Engineer: The target is a carrier domain-containing protein from Caudoviricetes.

Target sequence: MLHINVVTSAVIQCLHALPTPRLNVNVAPFMAQPDTLVLDMGLDSLDWVEFAMALEDYEGIDCEVPDKLVSELVKQAEAQYLTVQQFCELLAARL

Starting nanobody, numbered sequentially: EVQLVESGGGLVQAGGSLRLSCAASGFTVSRYVNYWYRQAPGKEREWVAAISTTGSTYYADSVKGRFTISRDNSKNTVYLQMNSLKPEDTAVYYCNVRNLRPFEPSEEYWGQGTQVTVSS

In silico complex, binder last:
Amino acid sequence: MLHINVVTSAVIQCLHALPTPRLNVNVAPFMAQPDTLVLDMGLDSLDWVEFAMALEDYEGIDCEVPDKLVSELVKQAEAQYLTVQQFCELLAARL
Amino acid sequence: EVQLVESGGGLVQAGGSLRLSCAASGFTVSRYVNYWYRQAPGKEREWVAAISTTGSTYYADSVKGRFTISRDNSKNTVYLQMNSLKPEDTAVYYCNVRNLRPFEPSEEYWGQGTQVTVSS
């Protein structure tokens, strides 16, 4: 089980590194923050696959990210109007 | 010079198999996330499969269970094994690589594509 601070930092950084125009940090007026709603980011399934792959490659994350865990938690986070921070808490409990 | 070259496309009967190769030069494939995309005539390019820097594999729902992405680091090459092919798999197949690491420059490269035609 990884510390929530490690997971939160990794999630935020991996989101901002995604090549998606939806979260292009060079042109977007806002960046994903812990209090951002997961639903408001508007990411599609490939975006979340890329996020999972970036997360596995992130220094400090040294465990496998199950291929459908991210998609399950994203569906939960969108349905329940969860923030990125709450998503990180769910993810950390499962890693 | 960075280059991706796809090969292995061709004409095949429905239910048949093909193996696509994407040979890379000028960079190390295992440092990047590697993708296969395809584009049928008159349609948008769509994602097919990906393999992460750690070897995790991901597939679009339309090919899951039929296609397998793999990587041979000693040959600097990525493969797409396509089984149980259907006419709707007919498309130009492209390999693509991306760097998804935070704190590194964003990089993306595309191959020129290889045609796959599946006849009924």

Analyst: All structures and effects on binding here are computed, not measured.

Engineer: Round one makes Ala50Tyr and Thr53Arg in the binder's CDR2. Ala50 rests against target Met53, and Thr53 hydrogen-bonds to target Asp57.

Analyst: The pair is predicted to destabilize the complex severely. No reliable pose emerges. Tyrosine may crowd Met53, but the mutations cannot be judged separately.

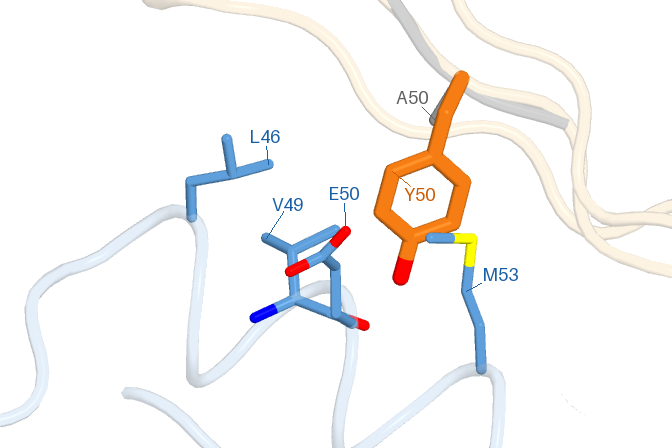
Ala50Tyr overlaid on the earlier pose near target Glu50 and Met53, with the old side chain gray, the new orange and target residues blue. Only one of the repeated predictions is pictured each time, with dashes for its possible hydrogen bonds; the text follows the consensus of the predictions, so the two can differ.

Engineer: Next come Tyr58Phe and, in CDR3, Leu100Val. Binder Tyr58 touches target Val49, Met53 and Asp67; Leu100 touches target Pro19, Glu50, Met53 and Ala54.

Analyst: Predicted binding weakens sharply. The binder's placement becomes uncertain, leaving no contacts to explain why.

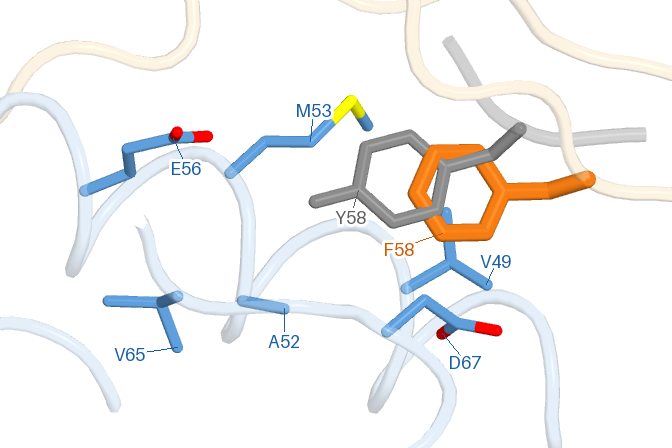
Tyr58Phe beside target Val49, Met53 and Asp67.

Engineer: What about Tyr58Lys alone, replacing that CDR2 ring?

Analyst: It is predicted to be very harmful. There is no dependable pose; a flexible, charged chain probably covers target Val49 and Met53 poorly.

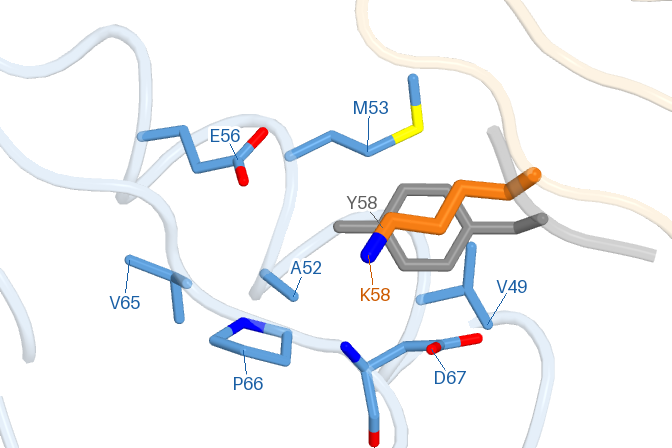
Tyr58Lys near target Val49, Met53 and Asp67.

Engineer: Round four combines Ile51Leu, Thr54Gly and Leu100Val. In CDR2, Ile51 grazes target Met53 and Thr54 hydrogen-bonds to target Glu56; Leu100 also lies on Met53.

Analyst: Together they are predicted to diminish binding greatly. Docking is unresolved. Glycine gives up a hydrogen-bonding hydroxyl, though its share of the loss is unknown.

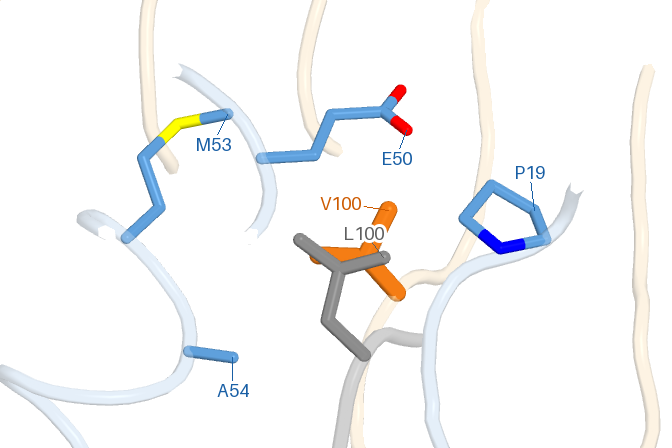
Leu100Val with target Pro19, Glu50, Met53 and Ala54.

Engineer: And Pro102Arg? This CDR3 proline nestles against target Gln13, Cys14, Ala17 and Tyr58.

Analyst: The mutation is predicted to weaken binding. Of those partners, arginine keeps only Tyr58. Binder Tyr35 gains contact with target Leu46, but binder Thr53 loses target Asp57. The patch seems to prefer something compact and nonpolar.

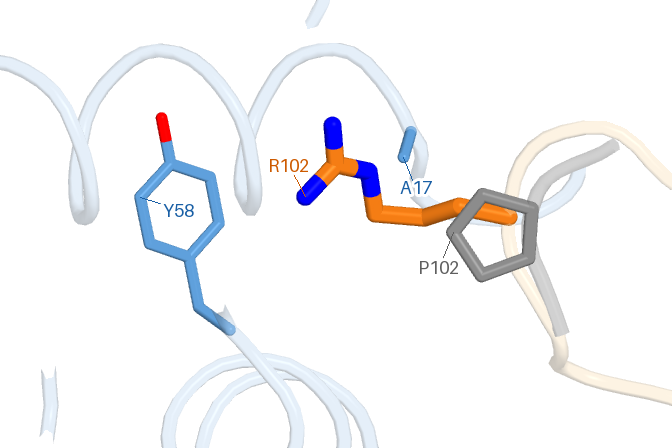
Pro102Arg near target Ala17 and Tyr58, with the old binder overlaid on the new pose.

Engineer: Round six tries Tyr35Ser, Pro102Lys and Phe103Leu. CDR1's Tyr35 hydrogen-bonds to target Glu50 and touches Met53. Pro102 and Phe103 both meet target Gln13 and Tyr58.

Analyst: A large destabilization is predicted. No trustworthy arrangement appears. Lysine may share arginine's problem at 102, and serine would leave Met53 less covered.

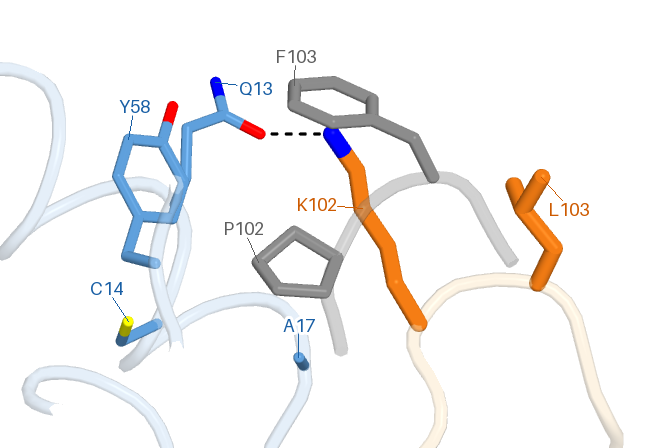
Pro102Lys and Phe103Leu by target Gln13, Cys14, Ala17 and Tyr58.

Engineer: How about Tyr58Asp with Leu100Tyr? Both original residues lean on target Met53.

Analyst: That combination is predicted to be strongly harmful. The pose is indeterminate. Aspartate could be repelled by target Asp67, and tyrosine may be too bulky at 100.

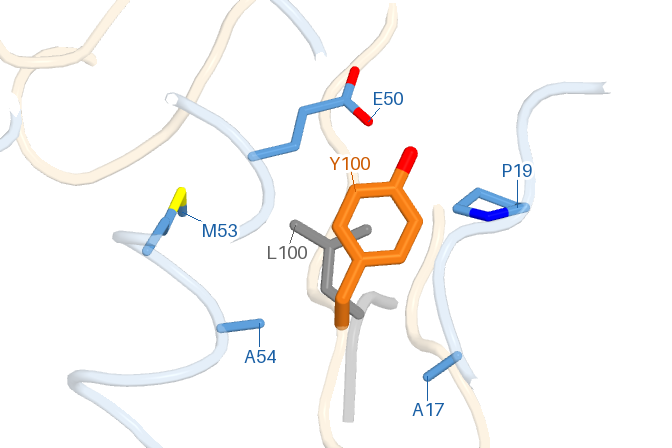
Leu100Tyr near target Pro19, Glu50, Met53 and Ala54.

Engineer: Round eight brings Ser52Pro, Thr53Ala and Ser56Tyr to CDR2. The serines hydrogen-bond to target Glu56, the threonine to target Asp57.

Analyst: Predicted binding diminishes drastically, so the starting design remains the incumbent. No convincing complex forms, plausibly because the small hydroxyl residues serving those carboxylates are gone.

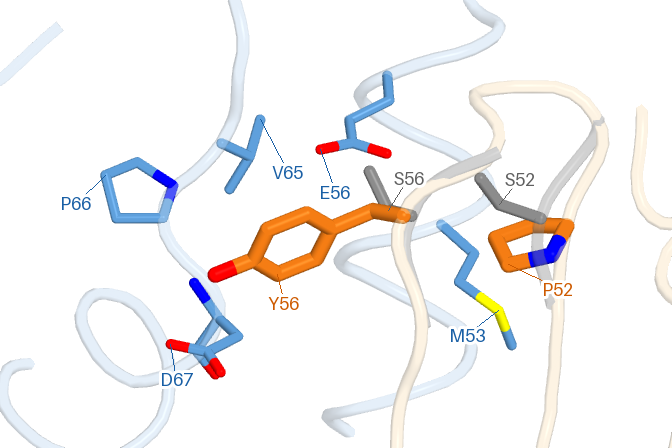
Ser52Pro and Ser56Tyr overlaid on the earlier pose near target Met53, Glu56 and Asp67.

Engineer: Now Thr54Lys, Leu100Val and Pro102Val. Thr54 bonds to target Glu56, Leu100 spans target Pro19 to Ala54, and Pro102 sits by target Cys14.

Analyst: These are predicted to strengthen binding, and all three enter the incumbent. Lys54 reaches target Glu56 and Cys63 and forms a salt bridge with Asp62. Val100 touches just Met53 and Ala54, while Val102 keeps proline's partners. Binder Tyr58 adds a hydrogen bond to target Val65's backbone, though binder Arg101 loses its salt bridge to Asp57. A positive charge amid acids may explain the gain, but no mutation is isolated.

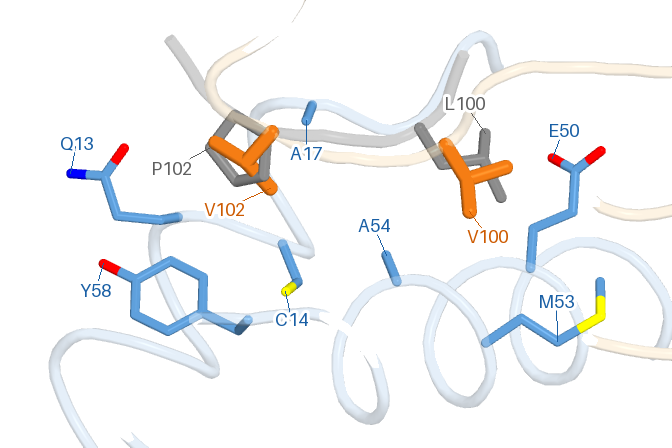
Pro102Val and Leu100Val against target Cys14, Ala17, Met53 and Ala54.

Engineer: Round ten is Val29Phe, at a CDR1 position with no lasting target contact.

Analyst: It is predicted to be helpful and joins the incumbent. Phenylalanine makes no lasting contact either, so the interface doesn't explain the gain.

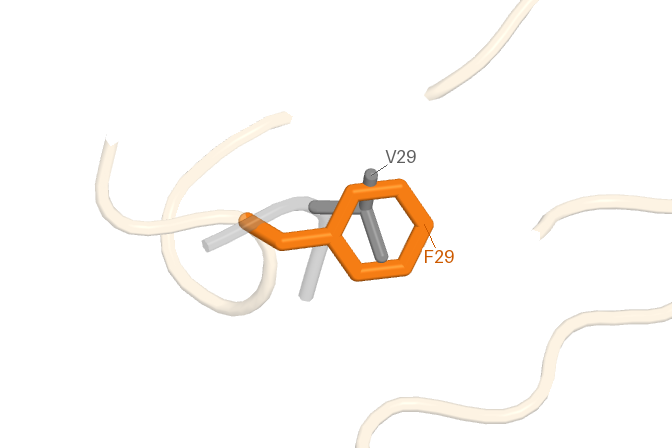
Val29Phe, with no target residue close enough to draw.

Engineer: Then Thr53Phe, Thr57Asn and Tyr58Leu in CDR2? Thr53 bonds to target Asp57, Thr57 brushes target Asp67, and Tyr58 covers target Val49, Ala52 and Met53.

Analyst: They are predicted to destabilize the complex badly. The binder finds no clear position. Losing the hydroxyl at 53 or the ring at 58 could be responsible.

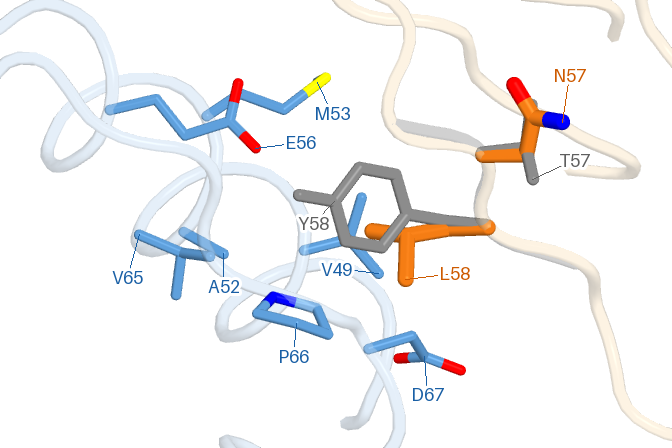
Tyr58Leu and Thr57Asn overlaid on the earlier pose near target Val49, Met53 and Asp67.

Engineer: Round twelve pairs Arg98His with Phe103Leu in CDR3. Arg98 forms a salt bridge with target Glu50; Phe103 touches target Gln13 and Tyr58.

Analyst: Binding is predicted to weaken greatly. Neither replacement holds the target, and binder Val102 loses Gln13. Histidine, shorter and mostly neutral, probably cannot replace the salt bridge.

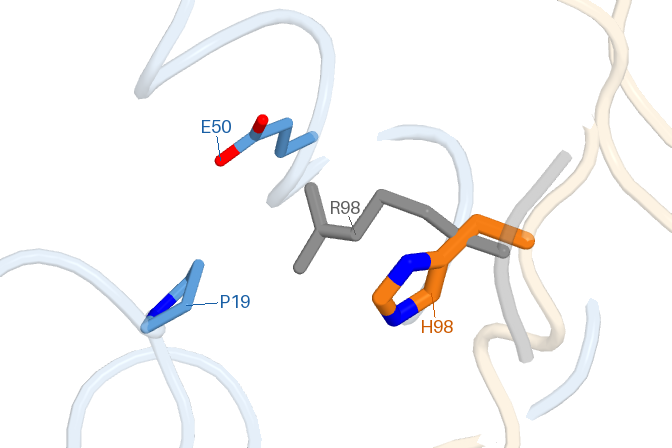
Arg98His near target Pro19 and Glu50.

Engineer: What of Lys54Thr, Val102Arg and Glu108Ser? Lys54 pairs with target Asp62, Val102 sits by target Cys14 and Ala17, and CDR3's Glu108 has no stable partner.

Analyst: The set is predicted to be highly harmful. No credible pose remains. Threonine forfeits the charge pairing, and arginine at 102 was already unfavorable alone.

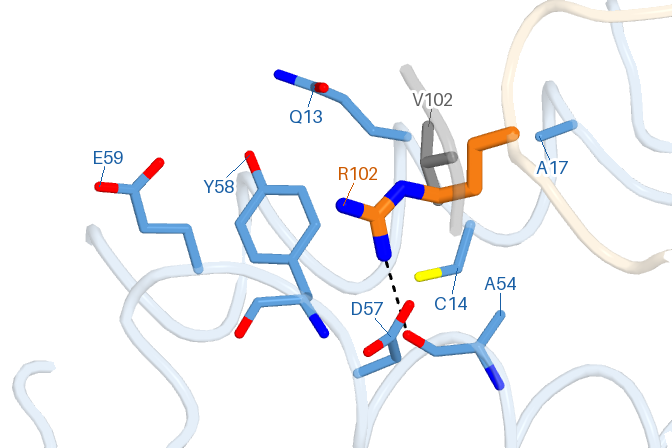
Val102Arg among target Gln13, Cys14, Ala17 and Tyr58.

Engineer: Round fourteen has Val33Trp, Arg101His and Val102Thr. CDR1's Val33 touches target Met53, Arg101 skims target Asp57, and Val102 occupies the Cys14 patch.

Analyst: These are predicted to diminish binding steeply. Trp33 touches Met53 and Ala54 and hydrogen-bonds to Asp57, but His101 disengages, Thr102 only grazes target Ala17, and binder Lys54 loses target Asp62. Tryptophan's bulk may shift the binder, and threonine may be too polar for its patch.

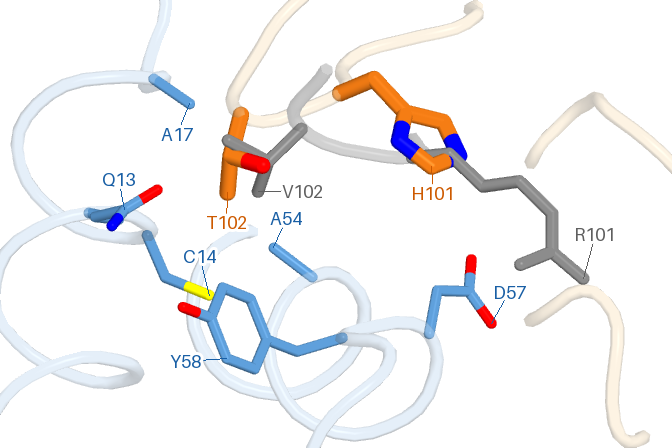
Val102Thr and Arg101His near target Cys14, Ala17, Asp57 and Tyr58.

Engineer: Next are Tyr58Phe and Phe103Gly. Binder Tyr58 covers target Val49, Ala52 and Met53, touches Asp67, and hydrogen-bonds to Glu56 and Val65's backbone. Phe103 meets target Gln13 and Tyr58.

Analyst: This is predicted to boost binding, and both join the incumbent. Phe58 keeps the packing without the hydrogen bonds. Gly103 leaves the target, while binder Lys54 and Arg101 gain salt bridges to target Asp57. Glycine may let CDR3 settle differently, though credit is shared. Tyr58Phe and Leu100Val fared poorly together in round two, so context evidently matters.

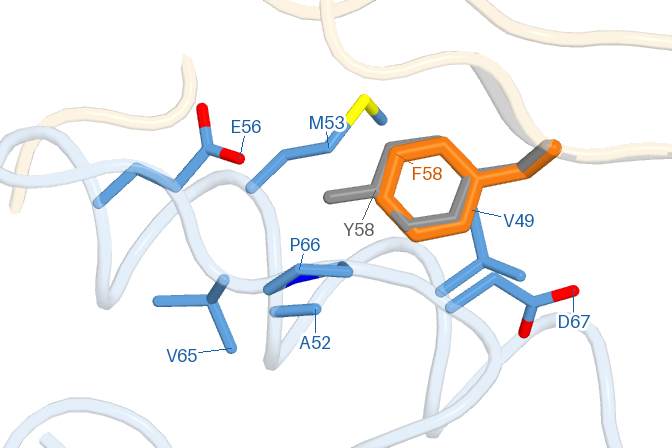
Tyr58Phe against target Val49, Ala52, Met53 and Asp67.

Engineer: Round sixteen tries Thr53Arg, Ser56Lys and Phe58Tyr. Thr53 bonds to target Asp57, Ser56 to target Glu56, and Phe58 lies across target Val49, Ala52, Met53 and Asp67.

Analyst: The complex is predicted to be heavily destabilized. Arg53 forms a salt bridge with Asp57, and Lys56 with Glu56 and Asp67. However, binder Lys54 loses its bridges to target Asp57 and Asp62, and binder Tyr58 retains only Val49 and Met53. The added charges may displace existing pairings.

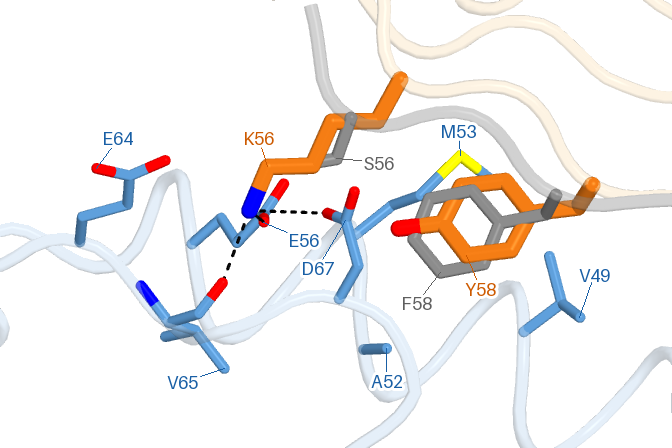
Phe58Tyr and Ser56Lys near target Val49, Met53, Glu56 and Asp67.

Engineer: Which design is best overall?

Analyst: The incumbent from round fifteen, predicted to bind far more strongly than the start. It carries Val29Phe, Thr54Lys, Tyr58Phe, Leu100Val, Pro102Val and Phe103Gly.

Its sequence: EVQLVESGGGLVQAGGSLRLSCAASGFTFSRYVNYWYRQAPGKEREWVAAISTKGSTFYADSVKGRFTISRDNSKNTVYLQMNSLKPEDTAVYYCNVRNVRVGEPSEEYWGQGTQVTVSS

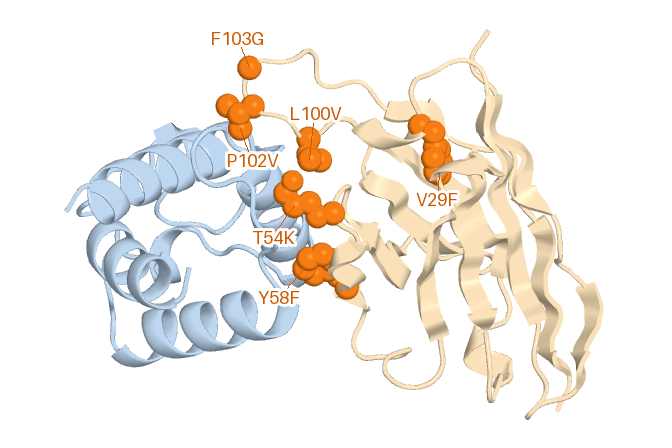
The final complex, target pale blue and binder pale orange, with side chains that differ from the start as orange spheres.

Engineer: What does this target want from a binder?

Analyst: The predictions favor nonpolar cover for the helix bearing target Leu46, Val49 and Met53, supplied by binder Val33, Tyr35, Trp47, Ala50, Val100 and an aromatic ring at 58. A compact nonpolar residue at 102 suits target Gln13, Cys14 and Tyr58.

The surrounding acids favor well-placed partners: small hydroxyl residues at binder 52, 53 and 56 for target Glu56 and Asp57, and positive side chains at 54 for Asp57 and Asp62, 64 for Asp67, 98 for Glu50 and 101 for Asp57.

The predictions argue against lysine at 58 and arginine at 102. Less certainly, since those mutations came in groups, they disfavor bulk at 33, 50 or 100 and extra positive charges at 53 and 56.